# A nanobody against a Bacteroidota UPF0102 protein

The site on this target mixes oily and aromatic side chains with charged groups and exposed backbone, spread over helices, strands and loops. A binder has to cover the nonpolar parts while replacing the hydrogen bonds that the polar parts would make with water. The target is the UPF0102 protein GCM10011511_10800 from Bacteroidota, possibly a single domain of it, and the binder is a nanobody. All structures and binding effects here are computed predictions, not experimental measurements.

Target sequence: MPSNTEIGSRGEMLAAQWLTKQGFDILKRNFRHGRYEVDIIAGRNAILHFIEVKSRRSITYGHPEESISRKKLEHILQGAAGWLCQWPGYRRVQYDVLAITIRNGAPPEYAFFEDVYL

Starting nanobody: QVQLVETGGGLVQAGGSLRLSCVASGGNPRLSQAGWFRQAPGKERDFVAGIFILEGDTYYQDSVKGRFTISRDNAKNTVYLQMNSLKPEDTAVYYCKATVYTDTETPETEDVWGRGTLVTVSS

Backbone model:
């Protein structure tokens, strides 16, 4: 079984590939604003998506609200404002979670949760 | 490494027209989004018009709506700004900007600026 570090690295690669197949432009990976990181910033249909990638050997179901802190959301919105100043054609910003289950000998499974609020 | 070169600037009388061109070159350039920005003397660089390359959707600063048209020719890797009914307040250096893909295998983009072309509209 691959290590947690190897699962995380493979998960980020798989996320970018999967999102591209879904029609997203991958604008930035591993975006840092302050002490917070967002795994992927992507664009589709004039919407700016801030996407967190969660990868693991099994799917653990939890409440999306518990996955994002208010402080992290505030930093994401500040980063988005900078983006919107540079490219004002984006109509809105949203925060998404892409969960990827990685197992040896099986295809990856994807669960995409769009527009996750607090 | 994608480079953007603007042409078509010049001196024109108020009410006239100009067509700016922005040619993307370097490698096999693939653009996600392109736009025009302008900087009048003593002012900050300001957005003029933009286009999402794949979807074709366009958007404009209010002061240029109905007078300016952004378009693209993907075969020539070129973005255009047709400027009609020009006014003295349109006088500025016009810059092309594009979001470009940096690698075909690692999907990621960067923003690139052209060097600018001067447009002067006399009264």
């Amino acid at each position: 079984m691959p290590s947690n570090t190897e699962i995380g690295s493979r998960g980020e690669m798989l996320a970018a590939q999967w999102l591209t197949k879904q029609g997203f432009d991958i604008l930035k990976r591993n975006f840092r604003h302050g002490r917070y990181e967002v795994d992927i910033i992507a664009g589709r249909n004039a919407i700016l998506h801030f996407i967190e990638v969660k990868s693991r050997r099994s799917i653990t179901y939890g409440h999306p609200e518990e996955s994002i802190s208010r402080k992290k959301l505030e930093h994401i919105l500040q980063g988005a404002a900078g983006w919107l100043c540079q490219w004002p054609g984006y109509r809105r910003v949203q925060y998404d979670v892409l969960a990827i289950t990685i197992r040896n000998g099986a295809p990856p499974e994807y669960a995409f949760f769009e527009d996750v609020y607090l | 490494q994608v480079q953007l070169v603007e042409t078509g600037g010049g001196l024109v009388q108020a009410g006239g027209s100009l067509r700016l061109s922005c040619v993307a070159s370097g490698g096999n350039p693939r653009l996600s989004q392109a736009g025009w920005f302008r900087q009048a003397p003593g002012k900050e660089r300001d957005f003029v018009a933009g286009i999402f390359i794949l979807e074709g959707d366009t958007y404009y600063q209010d002061s240029v709506k109905g007078r300016f048209t952004i378009s693209r020719d993907n075969a020539k890797n070129t973005v255009y700004l047709q400027m009609n009914s020009l006014k003295p307040e349109d006088t500025a250096v016009y810059y092309c900007k594009a979001t470009v893909y940096t690698d075909t295998e690692t999907p990621e983009t960067e923003d690139v600026w052209g060097r600018g072309t001067l447009v002067t509209v006399s009264s």

Residues are numbered sequentially along each chain, without an antibody numbering scheme. Mutations are always in the binder, and the residues they touch are the target's.

At the start, the binder's CDR1 reaches target Asp25 and Trp87, while CDR2 lies against the loops carrying Asn45, Ala46 and Pro88 to Tyr90. CDR3 stretches from target Trp87 to Ile26 and Ala16. Each mutant is made from the best design so far and compared with it.

## Glutamine 33 to isoleucine

Gln33, in CDR1, packs against target Trp87. With isoleucine here, predicted binding is essentially unchanged, and the starting design stays. Ile33 touches Leu27 as well as Trp87, but the binder's Ser32 and Glu55 lose hydrogen bonds to target Asp25 and Asn45. Gains and losses may simply cancel.

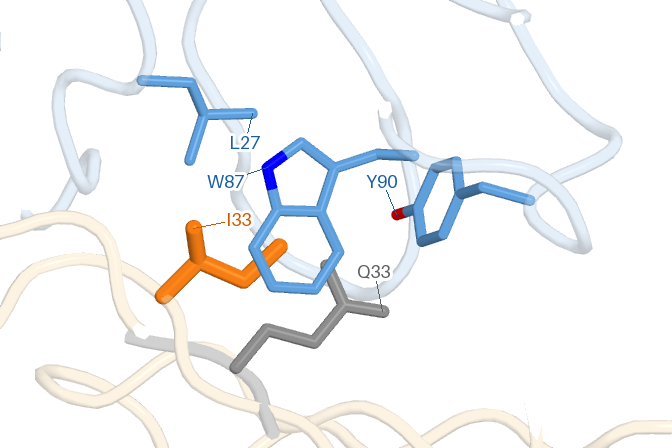
Glutamine 33 to isoleucine beside target Leu27, Trp87 and Tyr90, with the old side chain gray, the new one orange and target residues blue. Here and below, any dashes link polar atoms that lie close in one sampled model; only those that persist from model to model count as bonds in the text.

## Threonine 99 to isoleucine

Thr99, in CDR3, hydrogen-bonds to target Trp87. Predicted affinity rises with isoleucine, and the mutation is kept. Ile99 gives up that bond and packs against Leu27, Trp83 and Trp87, a hydrophobic cluster that probably suits hydrocarbon better than a hydroxyl. The binder's Glu108 also gains a salt bridge to target Arg29.

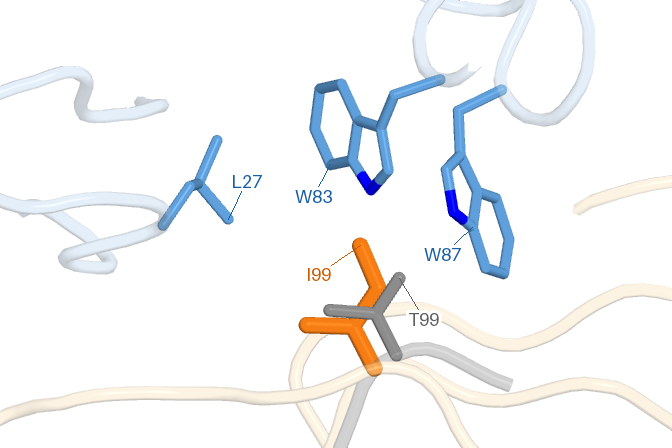
Threonine 99 to isoleucine among target Leu27, Trp83 and Trp87.

## Glutamate 108 to isoleucine

Glu108, in CDR3, lies against target Arg29 and forms that salt bridge. Isoleucine leaves predicted affinity about where it was and is not adopted. It still packs against Arg29, so the charge pairing seems to be worth little, as is common where water competes for both partners.

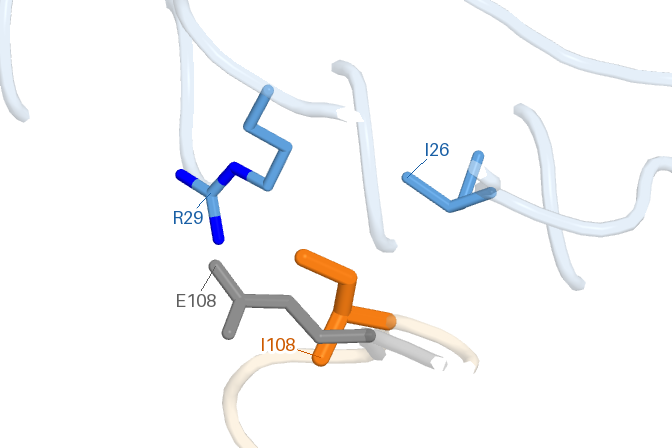
Glutamate 108 to isoleucine near target Ile26 and Arg29.

## Phenylalanine 52 to tyrosine

Phe52, in CDR2, rests on target Ala46, Gly89 and Tyr90. The tyrosine mutant is expected to be a much weaker binder and is dropped. No reliable bound structure emerges, so its contacts are unknown. The only addition is a hydroxyl, which may lack room or a hydrogen-bonding partner.

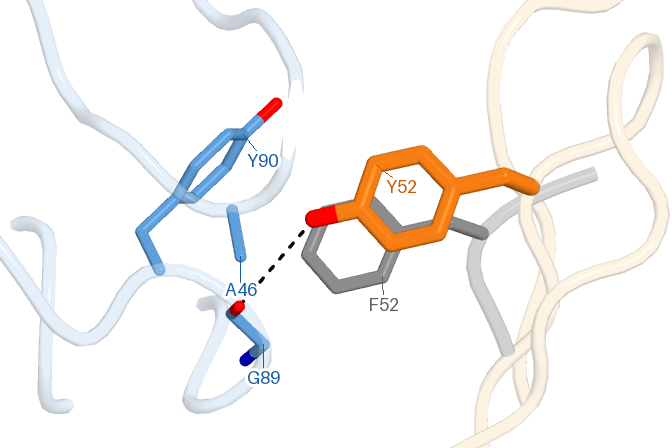
Phenylalanine 52 to tyrosine beside target Ala46, Gly89 and Tyr90.

## Proline 107 to tyrosine

Pro107, in CDR3, touches Ala16 and Gln17 on a target helix. With tyrosine the modelled interaction gets much stronger, and this becomes the best design so far. Tyr107 keeps both contacts and reaches Ile26. Nearby, the binder's Tyr101 gains a hydrogen bond to the target's Ile26 backbone, and the backbone of binder Thr106 gains one to Arg29. The benefit could come from the ring, or from freeing the loop of proline's constraint.

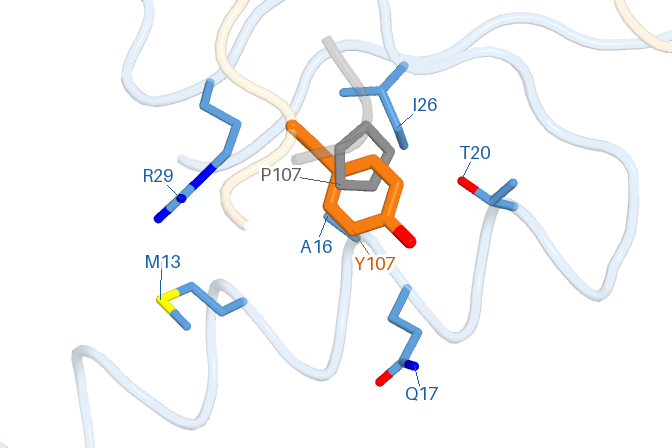
Proline 107 to tyrosine near target Ala16, Gln17, Ile26 and Arg29.

## Serine 32 to histidine and leucine 54 to isoleucine

Ser32, in CDR1, hydrogen-bonds to the backbone of target Ile26. Leu54, in CDR2, packs against Thr20 and Gly23 and bonds to Asp25 through its backbone. Predicted binding is sharply reduced, and neither mutation is kept. The model cannot place this mutant convincingly. A bulky histidine or a branch close to the backbone at 54 might crowd the target strand, but the effects cannot be separated.

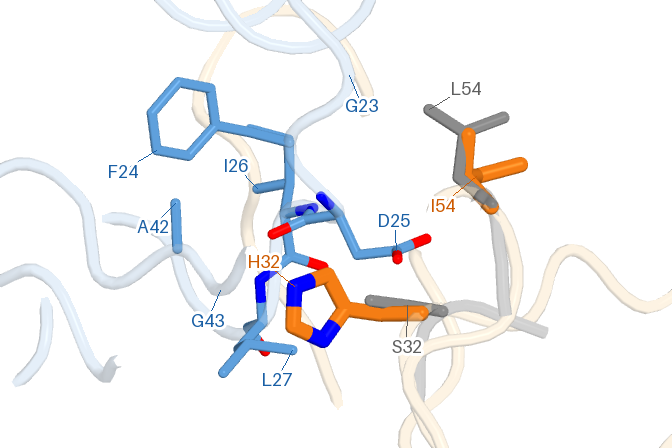
Serine 32 to histidine and leucine 54 to isoleucine, laid onto the earlier design's pose, near target Gly23 to Leu27.

## Aspartate 57 to glutamate and isoleucine 99 to leucine

Asp57, in CDR2, lies against target Asn45 and hydrogen-bonds to its backbone, while Ile99 sits against Leu27, Trp83 and Trp87. Predicted affinity falls, and the pair is discarded. Glu57 trades Asn45 for a salt bridge to Arg91, and Leu99 retains only Trp87. Both mutations look conservative, yet either loss of fit could be responsible.

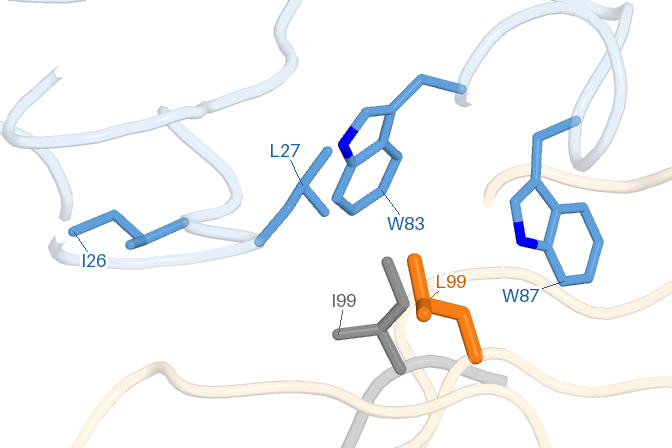
Isoleucine 99 to leucine among target Leu27, Trp83 and Trp87.

## Leucine 54 to serine and tyrosine 101 to phenylalanine

Leu54 covers target Thr20 and Gly23, with its backbone bonded to Asp25. Tyr101, in CDR3, packs against Ile26 and bonds to its backbone. Predicted binding is stronger, and both mutations are carried forward. Ser54 keeps the backbone bond to Asp25 and adds one from its hydroxyl, while Phe101 stays on Ile26 without a hydrogen bond. A small donor beside a carboxylate makes chemical sense, though neither mutation is tested alone.

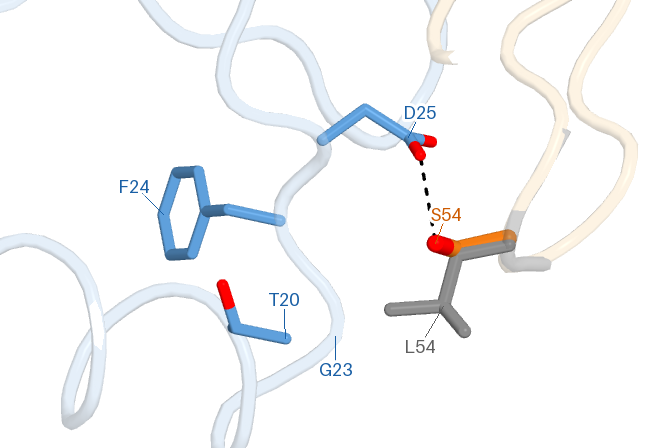
Leucine 54 to serine near target Thr20, Gly23 and Asp25.

## Glutamine 33 to serine

By now Gln33 packs against target Leu27, Trp87 and Tyr90 and hydrogen-bonds to Tyr90. Serine makes the modelled interaction far weaker, so glutamine stays. Ser33 only grazes the target, and the binder's framework Phe37 loses its hold on Trp87 and Pro88. Since isoleucine was tolerated in the starting design, filling this space probably matters more than being polar.

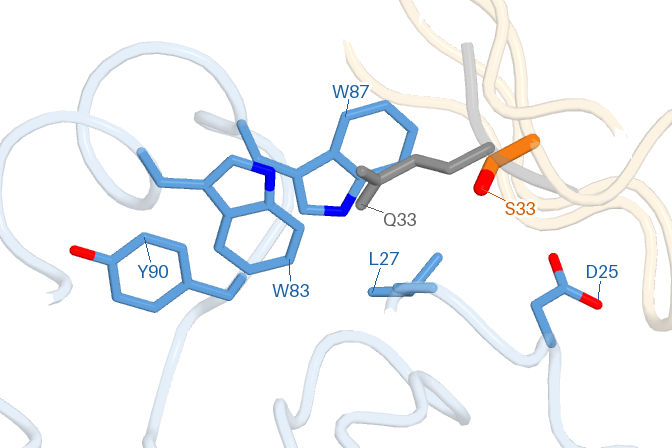
Glutamine 33 to serine near target Leu27, Trp87 and Tyr90.

## Phenylalanine 52 to tryptophan and aspartate 111 to tyrosine

Phe52 is now surrounded by target Leu27, Gly43, Arg44, Ala46, Ile47 and Tyr90. Asp111, in CDR3, packs against Trp87 and hydrogen-bonds to it. Predicted affinity falls steeply, and the mutant is set aside. No trustworthy complex is obtained. Tryptophan may overfill a pocket that already disfavored tyrosine, but losing the aspartate could matter as much.

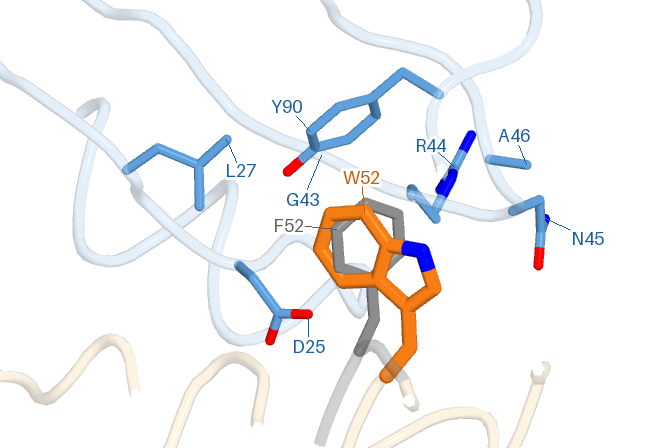
Phenylalanine 52 to tryptophan among target Leu27, Gly43, Arg44, Ala46 and Tyr90.

## Tyrosine 107 to phenylalanine

Tyr107 at this point touches target Met13, Ala16, Gln17, Ile26 and Arg29. Phenylalanine makes no real difference to predicted binding, and tyrosine is retained. The ring meets the same residues, suggesting that the hydroxyl contributes little.

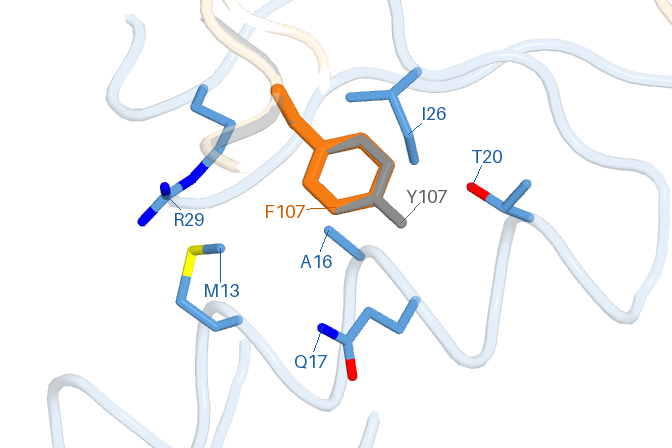
Tyrosine 107 to phenylalanine beside target Met13, Ala16, Gln17, Ile26 and Arg29.

## Lysine 97 to isoleucine and threonine 106 to tryptophan

Both positions are in CDR3. Lys97 lies along target Trp87 and hydrogen-bonds to the Gln86 backbone, while the backbone of Thr106 bonds to Arg29. This mutant is expected to be a far weaker binder and goes no further. Its placement on the target is too uncertain to interpret. Isoleucine cannot supply lysine's hydrogen bond and tryptophan might disturb the loop, so either could be the cause.

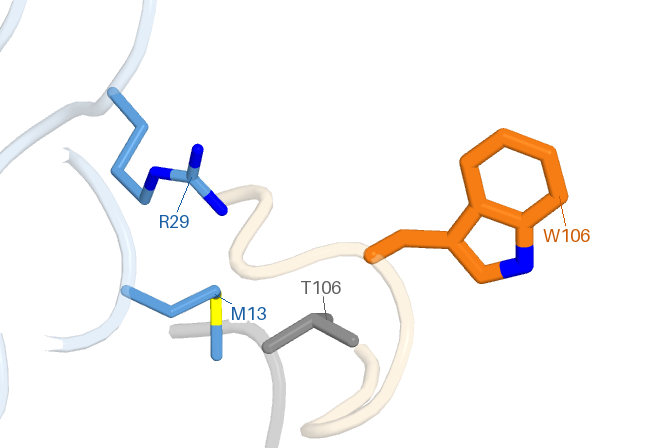
Threonine 106 to tryptophan, laid onto the earlier design's pose, near target Met13 and Arg29.

## Glutamate 105 to valine

Glu105, in CDR3, only brushes target Met13. Predicted binding holds steady with valine, which is not taken up. Val105 is just as marginal a contact, so this position probably lies too far out for its chemistry to count.

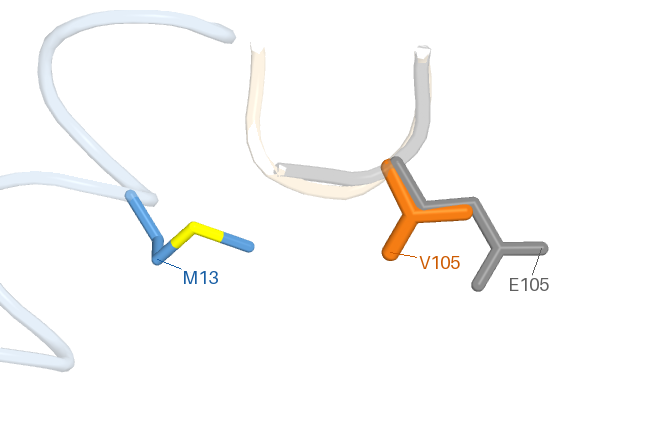
Glutamate 105 to valine near target Met13.

## Tyrosine 107 to serine

The Tyr107 ring spans target Met13, Ala16, Gln17, Ile26 and Arg29. With serine, predicted affinity is about the same, and the best design so far stands. Ser107 touches only Ile26, so the ring's broad packing appears dispensable. Tyrosine, phenylalanine and serine all serve, which suggests that the earlier gain came largely from removing proline.

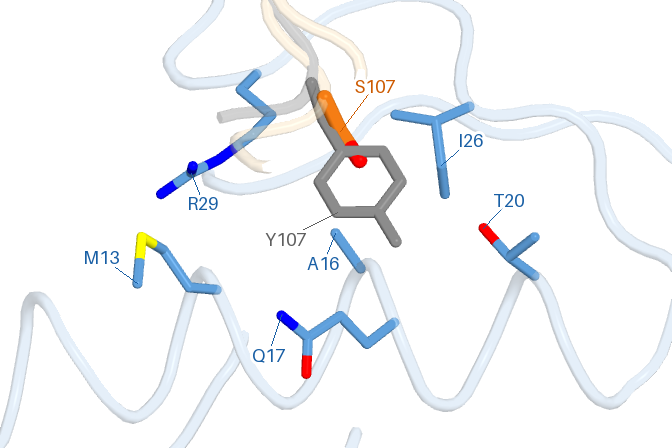
Tyrosine 107 to serine beside target Met13, Ala16, Gln17, Ile26 and Arg29.

## Aspartate 57 to threonine and aspartate 111 to tyrosine

Asp57 hydrogen-bonds to the backbone of target Asn45, and Asp111 to Trp87. Predicted binding is greatly reduced, so both aspartates remain. Thr57 scarcely reaches Asn45, Tyr111 finds no lasting contact, and the binder's Phe37 comes away from Trp87 and Pro88. Two polar anchors disappear together, and their shares of the loss are unknown.

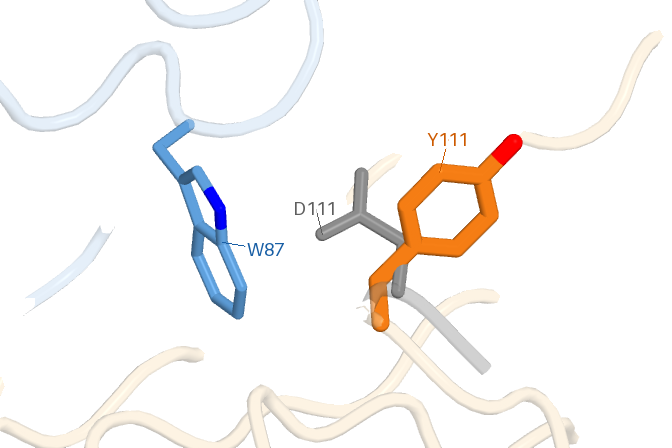
Aspartate 111 to tyrosine near target Trp87.

## Serine 54 to threonine and aspartate 111 to phenylalanine

Ser54 bonds to target Asp25 through both backbone and hydroxyl, and Asp111 holds Trp87. The modelled interaction gets much weaker, and the pair is rejected. The prediction settles on no dependable binding mode. Every mutant with an aromatic residue at 111 has done this poorly, which casts suspicion on that position, although each carries a second mutation.

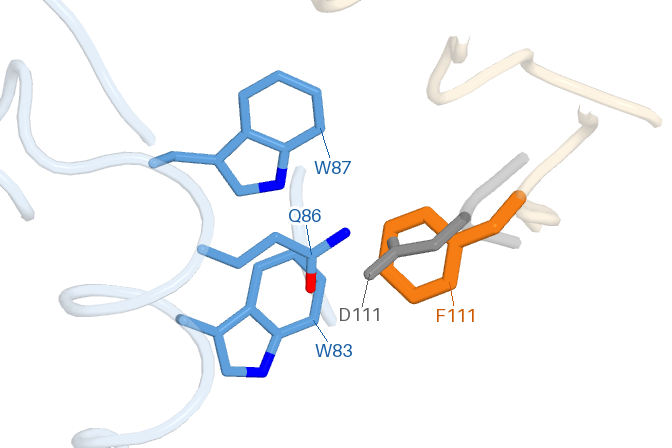
Aspartate 111 to phenylalanine near target Trp83, Gln86 and Trp87.

## Serine 54 to lysine and tyrosine 107 to glycine

Ser54 is paired with target Asp25, and Tyr107 lies between the Ala16 helix and Ile26. Predicted binding is weaker, and neither mutation is kept. The nanobody shifts on the target: Lys54 bonds to the Gly23 backbone instead of Asp25, and Gly107 hardly meets Ile26. Since serine is tolerated at 107, the lost Asp25 bonds are a plausible cause, but glycine could also make the loop too flexible.

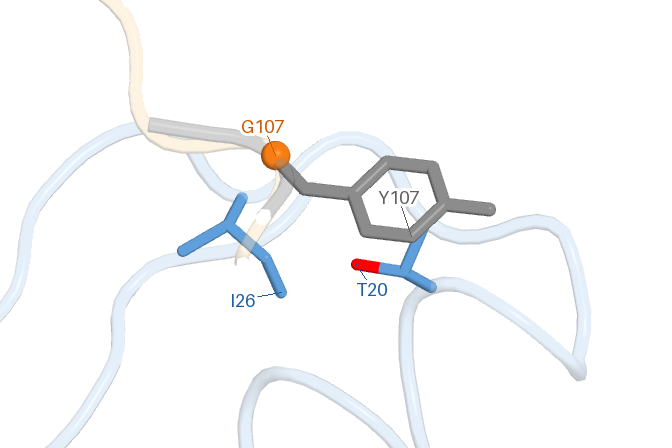
Tyrosine 107 to glycine, with the old binder laid onto the new pose, near target Thr20 and Ile26.

## The final design

The best design overall carries leucine 54 to serine, threonine 99 to isoleucine, tyrosine 101 to phenylalanine and proline 107 to tyrosine. It is expected to be a much stronger binder than the starting nanobody, and its interface is predicted with confidence.

Final sequence: QVQLVETGGGLVQAGGSLRLSCVASGGNPRLSQAGWFRQAPGKERDFVAGIFISEGDTYYQDSVKGRFTISRDNAKNTVYLQMNSLKPEDTAVYYCKAIVFTDTETYETEDVWGRGTLVTVSS

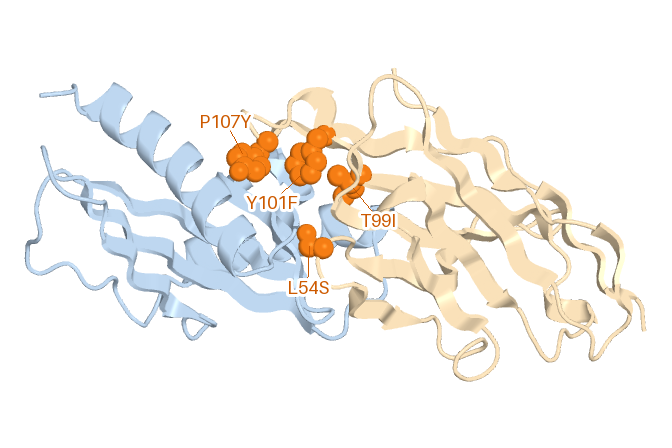
The whole final complex, with the target pale blue, the binder pale orange and side chains that differ from the start as orange spheres.

## What this target wants from a binder

The predictions favor close nonpolar packing on the target's Leu27, Trp83, Trp87 and Tyr90. On the binder, that means isoleucine at 99, phenylalanine at 52 and a side chain at 33 large enough to fill its space, such as glutamine. The framework's Phe37 and Phe47 extend this packing over target Pro88.

Around that core, the models favor keeping the binder's hydrogen bonds: Ser32 and Ser54 to the target's Asp25–Ile26 strand, Asp57 to Asn45, Lys97 to Gln86 and Asp111 to Trp87. The evidence for these, and for Phe101 on target Ile26, is less certain because it comes from paired mutations.

Binder position 107 accepts a ring or a serine, and the charges at 105 and 108 appear optional. The predictions argue against proline at 107, serine at 33, anything larger than phenylalanine at 52 and, more tentatively, an aromatic residue at 111.